# Swapping side chains in a minibinder against adenylyl-sulfate kinase

The target is adenylyl-sulfate kinase from Erysipelotrichaceae.

Target sequence: MIQRGSLMLRNVVFVLTGKAQSGKDTVAVMIQQLLKSKYESSSIQLAYADVLKDICVRNYGYRDKDKDRAILQNVGDVIRQNNEDYFVHVVWDLIVSMMSNTKYFIVTDARFENEMRPEPYNHYLSIVNVYIDNKNKHGLRGDVAKHESEQIATTPDLSKFDYVIDNSKDLEDTFLEVMKMVDNVIDNQARAYQELREETGLDVPQTETKQ

Starting minibinder: MLEFLSEEDRKKVERLKKGPYGKQFKKIFKIIEKRFKKYYGKSKNPSESKLDIAFFQFETYELIKEFEELEKKS

Modelled complex:
């Protein structure tokens, strides 16, 4: 039986990074499917790019089918120049507003340092940074690939990620890596909870009645 | 730290400290308080203190619920 709302099990946010076409959306769906089927738990996907795209659609006539990455990069740059944490606050305040009812979140497209482990959210939420590696994909090309938003995914410092998922092979191989990651994340939480119970004597009332 | 909690939650915290799981409640609540003390007011962005308070309130509320359930089962 999975206990909902266990007090010392923090909400978990999987934060995905990877080059364009690396398979971030596929991995996000795999995480959700595993959480639902194996752990009977719902999850919510969020994307920084969806916030930006909505702004561009509403204000600049942007059409997603055009895939004009340069327009998105330019508008995003202006917004970040005014408030470098704007997209972080939008996405992570949504997480905070929903966290009492949903334990798991997946942010599918972190591209900047401040999008990966944002303060102060990282003090209270369990953040899992995941790099999606696909050796068969080069990502974006030309001037848009040189933009700051593409640099972490293109030349990652892997020490900043908790997991690396190899999406260069068959989908089944990727799913097995995702399953190992999700199982490990949940096992680590269960172990931390068990250690807390042991340290605090949670199963023993203050009056120490024998059973 | 109790000044950051609602009147209702303050009363529940004080009652639970004296209840059948009071030792365990106090130990875990101290962990929540230490985390809040460690971060509250220390951010370069002072608006982030509101988030520290919100998480303190949330974690305390969740702790209260868990211990109220423990008391019902006992």
């Amino acid at each position: 039986m999975i206990q909902r709302g266990s007090l010392m099990l923090r909400n978990v946010v999987f934060v995905l990074t990877g080059k364009a076409q690396s398979g971030k959306d596929t991995v996000a769906v795999m995480i959700q499917q595993l959480l639902k089927s194996k752990y009977e738990s719902s999850s919510i996907q969020l994307a920084y790019a969806d916030v930006l795209k909505d702004i561009c659609v509403r204000n600049y006539g942007y059409r997603d089918k055009d895939k004009d990455r340069a327009i998105l990069q330019n508008v995003g740059d202006v917004i970040r120049q005014n408030n470098e944490d704007y997209f972080v606050h939008v996405v992570w305040d949504l997480i905070v507003s929903m966290m009492s009812n949903t334990k798991y979140f997946i942010v599918t497209d972190a591209r900047f340092e401040n999008e990966m482990r944002p303060e102060p959210y990282n003090h209270y939420l369990s953040i899992v940074n995941v790099y999606i590696d696909n050796k068969n994909k080069h990502g974006l090309r030309g001037d848009v690939a040189k933009h700051e938003s593409e640099q972490i995914a293109t030349t990652p410092d892997l020490s900043k990620f908790d997991y690396v998922i190899d999406n260069s092979k068959d989908l089944e191989d990727t799913f097995l890596e995702v399953m190992k990651m999700v199982d490990n994340v949940i096992d680590n939480q269960a172990r931390a909870y068990q250690e807390l119970r042991e340290e605090t004597g949670l199963d023993v009332p203050q009056t120490e009645t024998k059973q | 730290m109790l000044e950051f909690l609602s009147e209702e939650d303050r009363k529940k915290v004080e009652r639970l400290k004296k209840g059948p799981y009071g030792k365990q409640f106090k130990k875990i609540f101290k962990i929540i308080e230490k985390r809040f003390k460690k971060y509250y007011g220390k951010s370069k962005n002072p608006s982030e203190s509101k988030l520290d308070i919100a998480f303190f309130q949330f974690e305390t509320y969740e702790l209260i619920k868990e211990f109220e359930e423990l008391e019902k089962k006992s």

All structures and binding effects described here come from computation, and none has been measured in the laboratory.

Step 1. The predicted affinity with Phe55Trp falls far below that of the starting design, our template. Binder Phe55, on helix 3, nestles among the target's Val96, Met99, Tyr121, Tyr124 and Leu125. With tryptophan there is no reliable pose, probably because this hydrophobic pocket cannot take the larger ring. Phe55 stays.

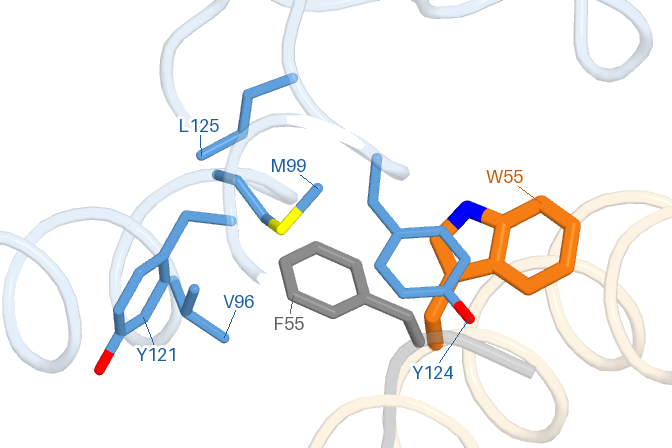
Phe55Trp among target Val96, Met99, Tyr121, Tyr124 and Leu125, with the old side chain gray, the new one orange and target residues blue. Dashes in these pictures mark polar contacts in a single prediction; some don't hold up in repeat predictions, and the text doesn't count them.

Step 2. Next come Lys18Pro, Phe36Asn and Glu48Arg, which together are predicted to reduce binding. In the template, Lys18 makes no lasting contact, Phe36 grazes target Tyr124, and Glu48 rests on target Pro120, near the like-charged Asp85. Arginine could ease that repulsion, but proline may disrupt helix 1, and asparagine removes hydrophobic bulk from helix 2. The variant cannot be placed with confidence, and all three swaps are dropped.

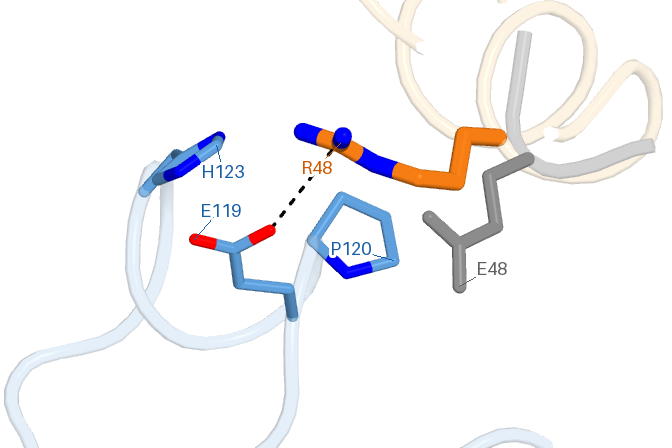
Glu48Arg beside target Glu119, Pro120 and His123.

Step 3. Incorporating Gln24Phe, Arg35Tyr and Leu51Glu is expected to cut affinity sharply. Binder Gln24, on helix 2, hydrogen-bonds to the backbone of target Gly201 and Val204, which a phenyl ring cannot do. Arg35 lies against target Tyr124, and Leu51 covers target Pro120 and Tyr121, an unwelcoming surface for a carboxylate. No dependable pose emerges to separate these effects, and the template stands.

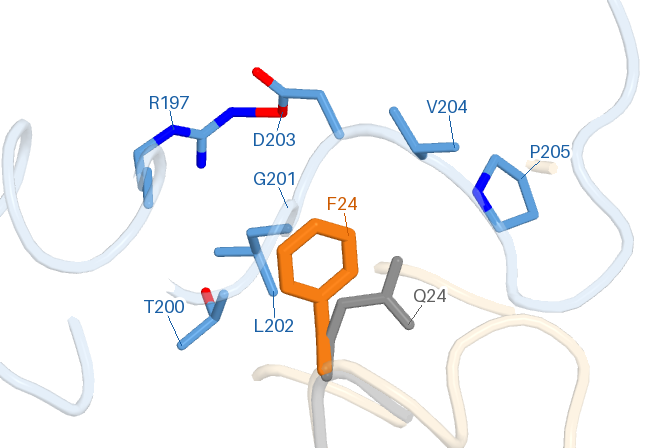
Gln24Phe, laid onto the earlier design's pose, beside target Arg197 and Thr200 through Pro205.

Step 4. The modelled affinity with Phe58Asn trails the template's. The binder's ring on helix 3 spans target Met99 and Ser100, whereas asparagine reaches only Met99. Binder Gln24 also stops packing against target Gly201. The smaller, polar side chain likely buries too little surface, so we keep phenylalanine.

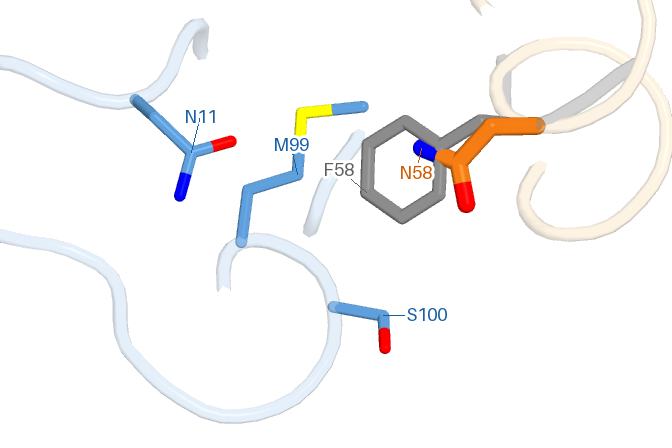
Phe58Asn with target Asn11, Met99 and Ser100.

Step 5. For Tyr39Ser, Phe58Ile and Phe67Tyr together, the prediction is weaker binding. Binder Ser39 gains a hydrogen bond to target His123, and Glu48 gains one to target His89. However, Ile58 only brushes target Val96 and Met99, and Tyr67 scarcely meets target Leu202, against which phenylalanine sat. The lost packing may outweigh the new bonds, and none of the swaps is kept.

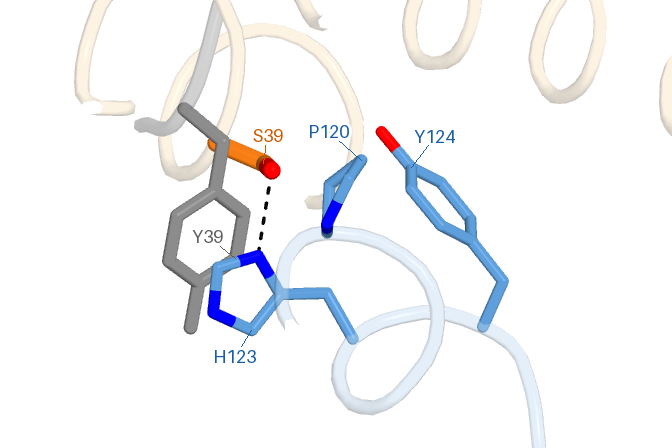
Tyr39Ser near target Pro120, His123 and Tyr124.

Step 6. Introducing Pro20Gly, Gln24Arg and Glu59Phe is predicted to lower affinity. Binder Pro20, in a loop, only skims target Gln206 and Thr207, and Glu59 skims target Tyr124. Glycine could loosen that loop, while arginine may be too long to reproduce Gln24's backbone hydrogen bonds. With the pose uncertain, these remain guesses, and the template is unchanged.

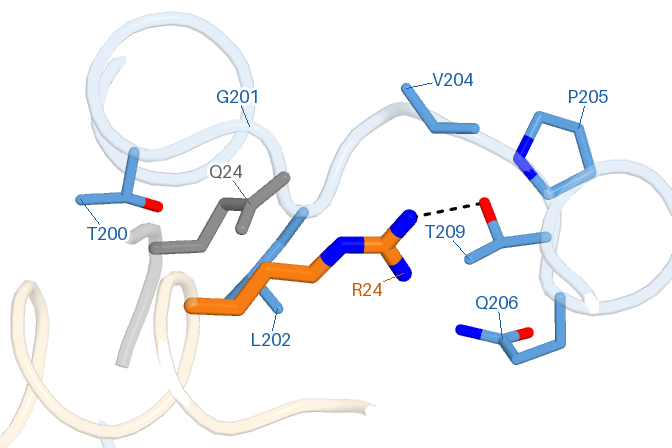
Gln24Arg near target Thr200, Gly201, Leu202, Val204, Pro205 and Gln206.

Step 7. The computed affinity with Asp52His exceeds the template's. Binder Asp52, on helix 3, both touches and hydrogen-bonds to target Tyr124. Histidine preserves these interactions and adds packing against target Pro120. A ring that offers both a flat face and a polar edge plausibly suits this spot, even though contacts with target Leu7 and Met8 are lost elsewhere. This becomes the template.

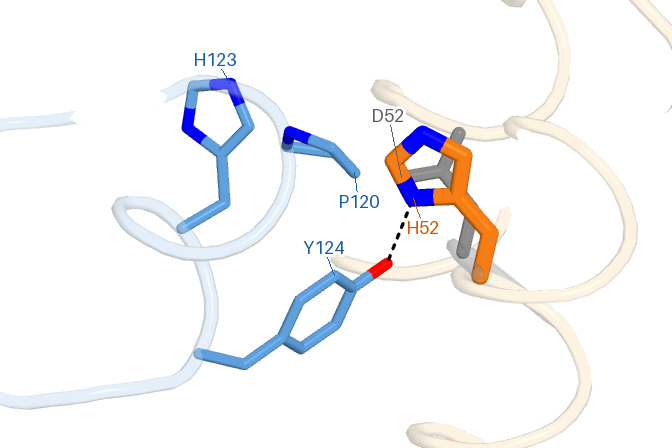
Asp52His with target Pro120, His123 and Tyr124.

Step 8. With Gln24Glu, Lys27Ile and Tyr39Ser, the forecast is much weaker binding. In the template, these helix 2 residues lie against the target's Gly201 and Leu202, Thr200, and His123, respectively. Glutamate cannot donate hydrogen bonds as glutamine does, and isoleucine lacks lysine's reach. The variant has no trustworthy pose and is set aside, with no single swap to blame.

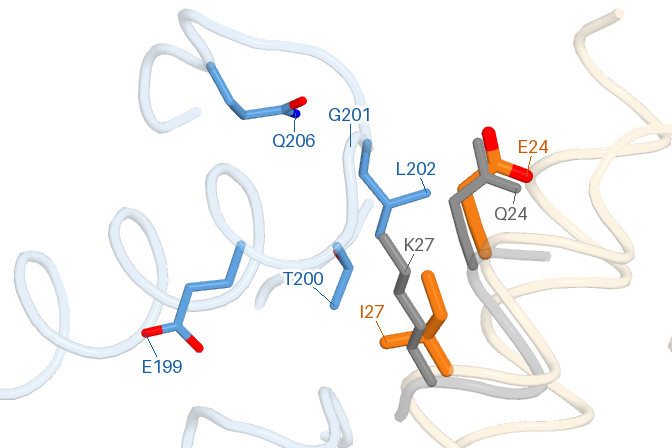
Gln24Glu and Lys27Ile near target Glu199 through Leu202 and Gln206.

Step 9. Incorporating Phe58Tyr should leave predicted affinity about where it is. The ring still covers target Met99 and Ser100, and its hydroxyl adds hydrogen bonds to target Asn11 and the Met99 backbone. Those bonds may only repay the cost of stripping water from the hydroxyl. The template retains Phe58.

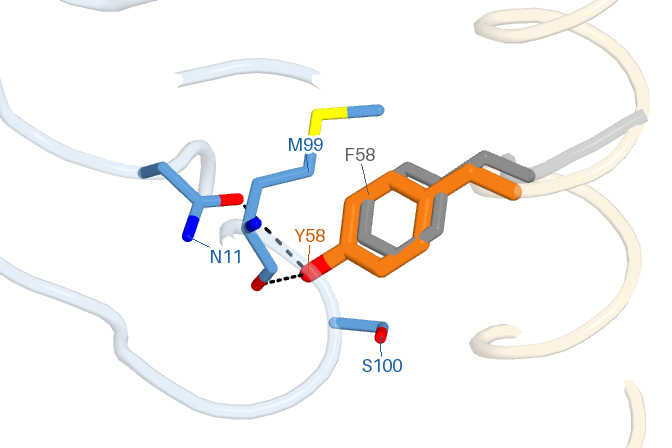
Phe58Tyr with target Asn11, Met99 and Ser100.

Step 10. The modelled affinity with Arg35Lys roughly equals the template's. Either side chain lies along target Tyr124, and either puts a positive charge near target Arg10. With the same packing and the same apparent repulsion, a tie makes sense, and the swap is not adopted.

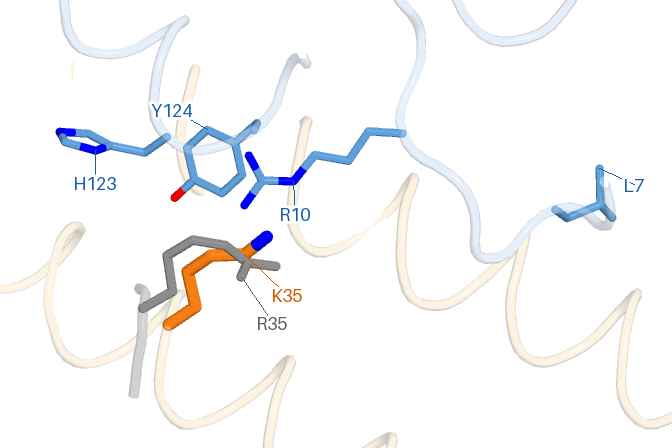
Arg35Lys among target Leu7, Arg10, His123 and Tyr124.

Step 11. For Ser74Val, the prediction is essentially no effect on binding. This is the binder's last residue, and neither serine nor valine holds a persistent contact with the target. We leave the serine.

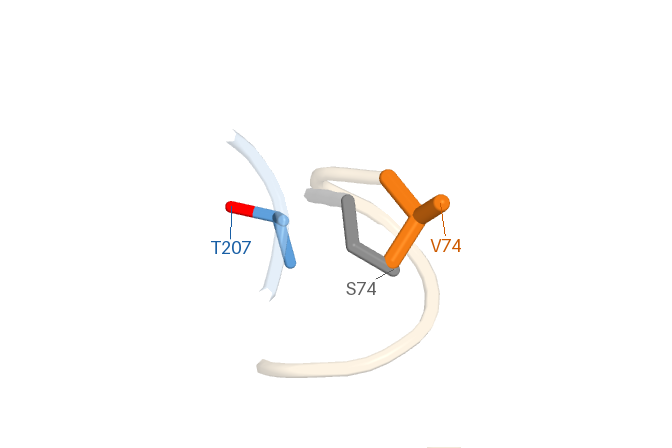
Ser74Val shown with target Thr207.

Step 12. Making the Phe55Ala swap is expected to reduce affinity. Of the target pocket that phenylalanine fills, alanine touches only Tyr124. The binder shifts, bringing its Leu51 onto Tyr124 and Ala54 onto Met99, while its His52 leaves target Pro120. Taken with step 1, this suggests a pocket sized for a phenyl ring. Phe55 stays.

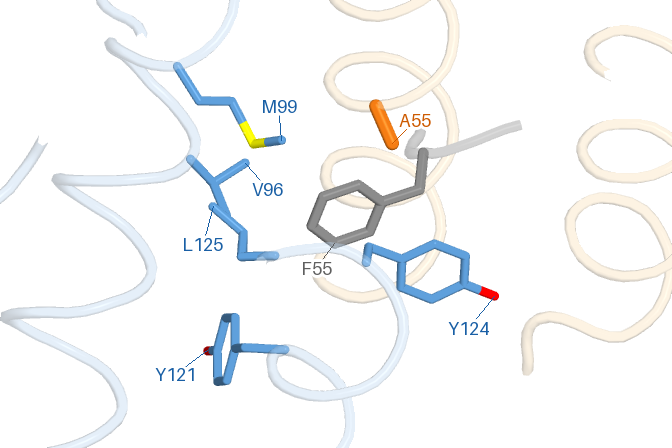
Phe55Ala among target Val96, Met99, Tyr121, Tyr124 and Leu125.

Step 13. The predicted affinity with Ala54Glu surpasses the template's. Binder Ala54, on helix 3, has no stable contact, and glutamate merely grazes target Val96, so the contacts do not explain the gain. Glu54 joins His52 in the template.

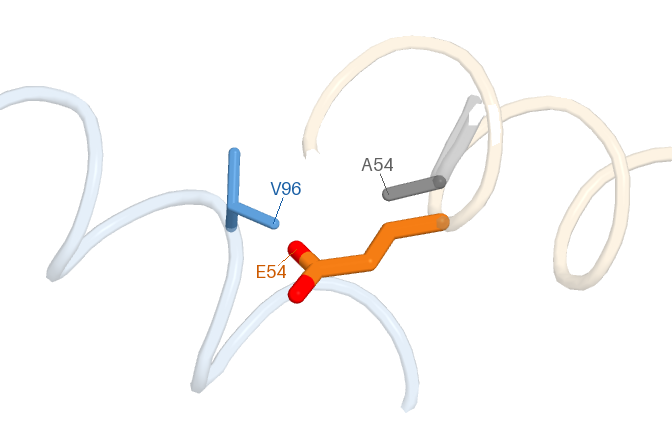
Ala54Glu beside target Val96.

Step 14. Now take Arg35Lys, Phe58Tyr and Glu62Asn, which together are predicted to enhance binding. Binder Lys35 stays against target Tyr124, now hydrogen-bonds to the target's His123 backbone, and no longer sits close to Arg10. Tyr58 again bonds to target Asn11 and the Met99 backbone. Binder position 62 has no steady contact before or after. The first two swaps were each neutral on the previous template and the third is untested alone, so the credit belongs to the set. All three are carried forward.

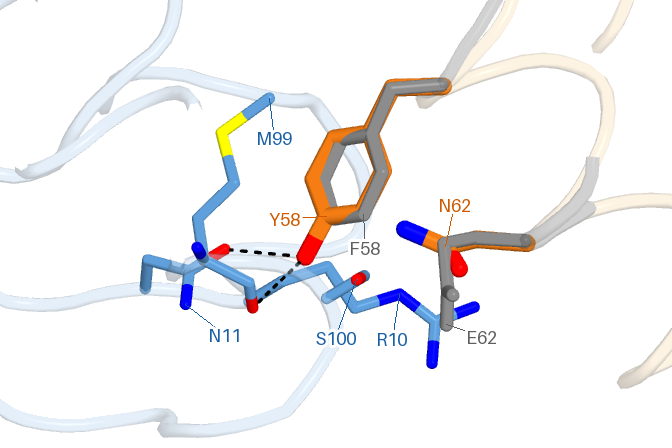
Phe58Tyr and Glu62Asn near target Arg10, Asn11, Met99 and Ser100.

Step 15. Incorporating Gln24Asn is predicted to weaken binding greatly. Binder Gln24 lies against target Thr200 and Leu202 and hydrogen-bonds to the Gly201 backbone. Asparagine has the same amide on a stalk one methylene shorter, yet yields no reliable pose. Reach therefore seems to matter as well as chemistry, and we keep glutamine.

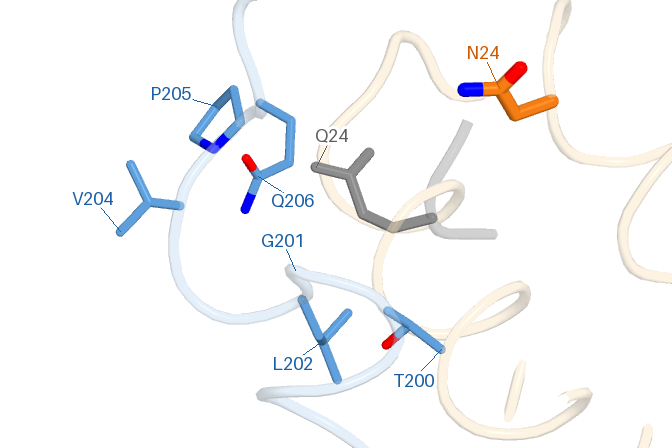
Gln24Asn, laid onto the earlier design's pose, near target Thr200, Gly201, Leu202 and Val204 through Gln206.

Step 16. The computed affinity with Ile31Val, Phe36Ile and Phe67Asn lags far behind the template's. Binder Val31 gives up a glancing contact with target Leu196, Ile36 still grazes target Tyr124, and Asn67 abandons target Leu202. Binder Phe55 also loses target Tyr121. Uncovering Leu202 is a plausible cause, though smaller side chains may also loosen the binder's own core. The set is discarded.

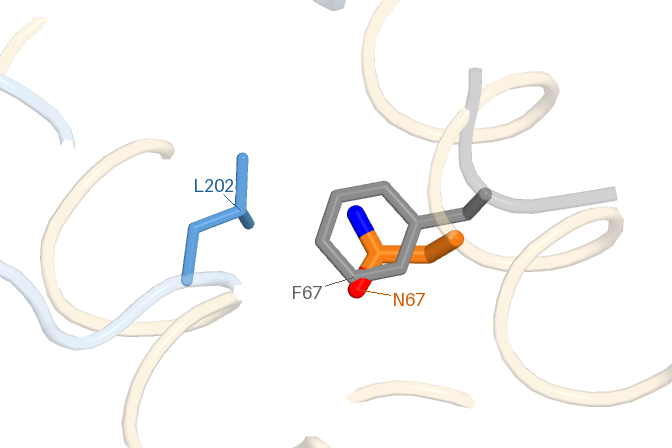
Phe67Asn beside target Leu202.

Step 17. For Gln24Asn, Ile28Leu and Lys65Ala, the prediction is a steep loss of binding. In the template, Gln24 and Ile28 both meet target Thr200, while Lys65 has no regular partner. The variant's pose is unresolved. Gln24Asn alone had the same effect in step 15, so we learn little about the other two swaps, and the template holds.

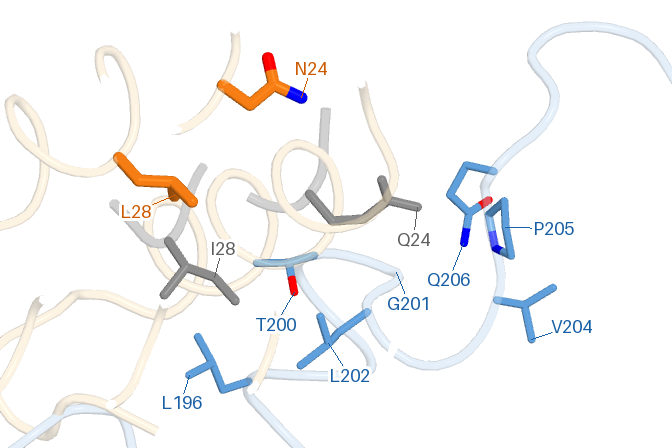
Gln24Asn and Ile28Leu, laid onto the earlier design's pose, near target Leu196, Thr200, Gly201, Leu202 and Val204 through Gln206.

The best design is the template from step 14, carrying Arg35Lys, Asp52His, Ala54Glu, Phe58Tyr and Glu62Asn. It is predicted to bind far better than the start, and its interface is modelled with confidence.

Final minibinder: MLEFLSEEDRKKVERLKKGPYGKQFKKIFKIIEKKFKKYYGKSKNPSESKLHIEFFQYETYNLIKEFEELEKKS

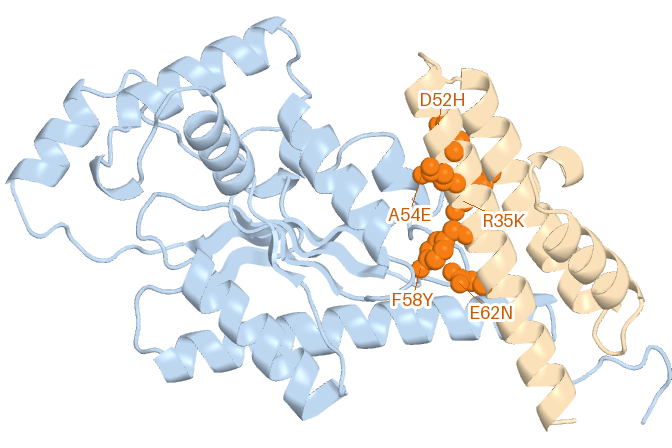
The whole final complex, with the target pale blue, the binder pale orange and side chains that differ from the start as orange spheres.

For this target, the predictions favor a helix 3 built around Phe55, which fills the pocket of target Val96, Met99, Tyr121, Tyr124 and Leu125. Beside it they favor histidine at binder position 52, meeting target Pro120 and Tyr124, and an aromatic ring at 58, covering target Met99 and Ser100. Glu54 helps for unclear reasons, and Lys35, Tyr58 and Asn62 help as a group.

At the target's Thr200 to Leu202 stretch, the predictions favor binder Gln24, whose amide reaches the backbone. Binder Leu51 and Phe67 also look worth keeping as hydrophobic cover for target Pro120, Tyr121 and Leu202, though they were changed only alongside other swaps. The models argue against enlarging or shrinking Phe55, putting a small polar residue at 58, and replacing Gln24, even with asparagine.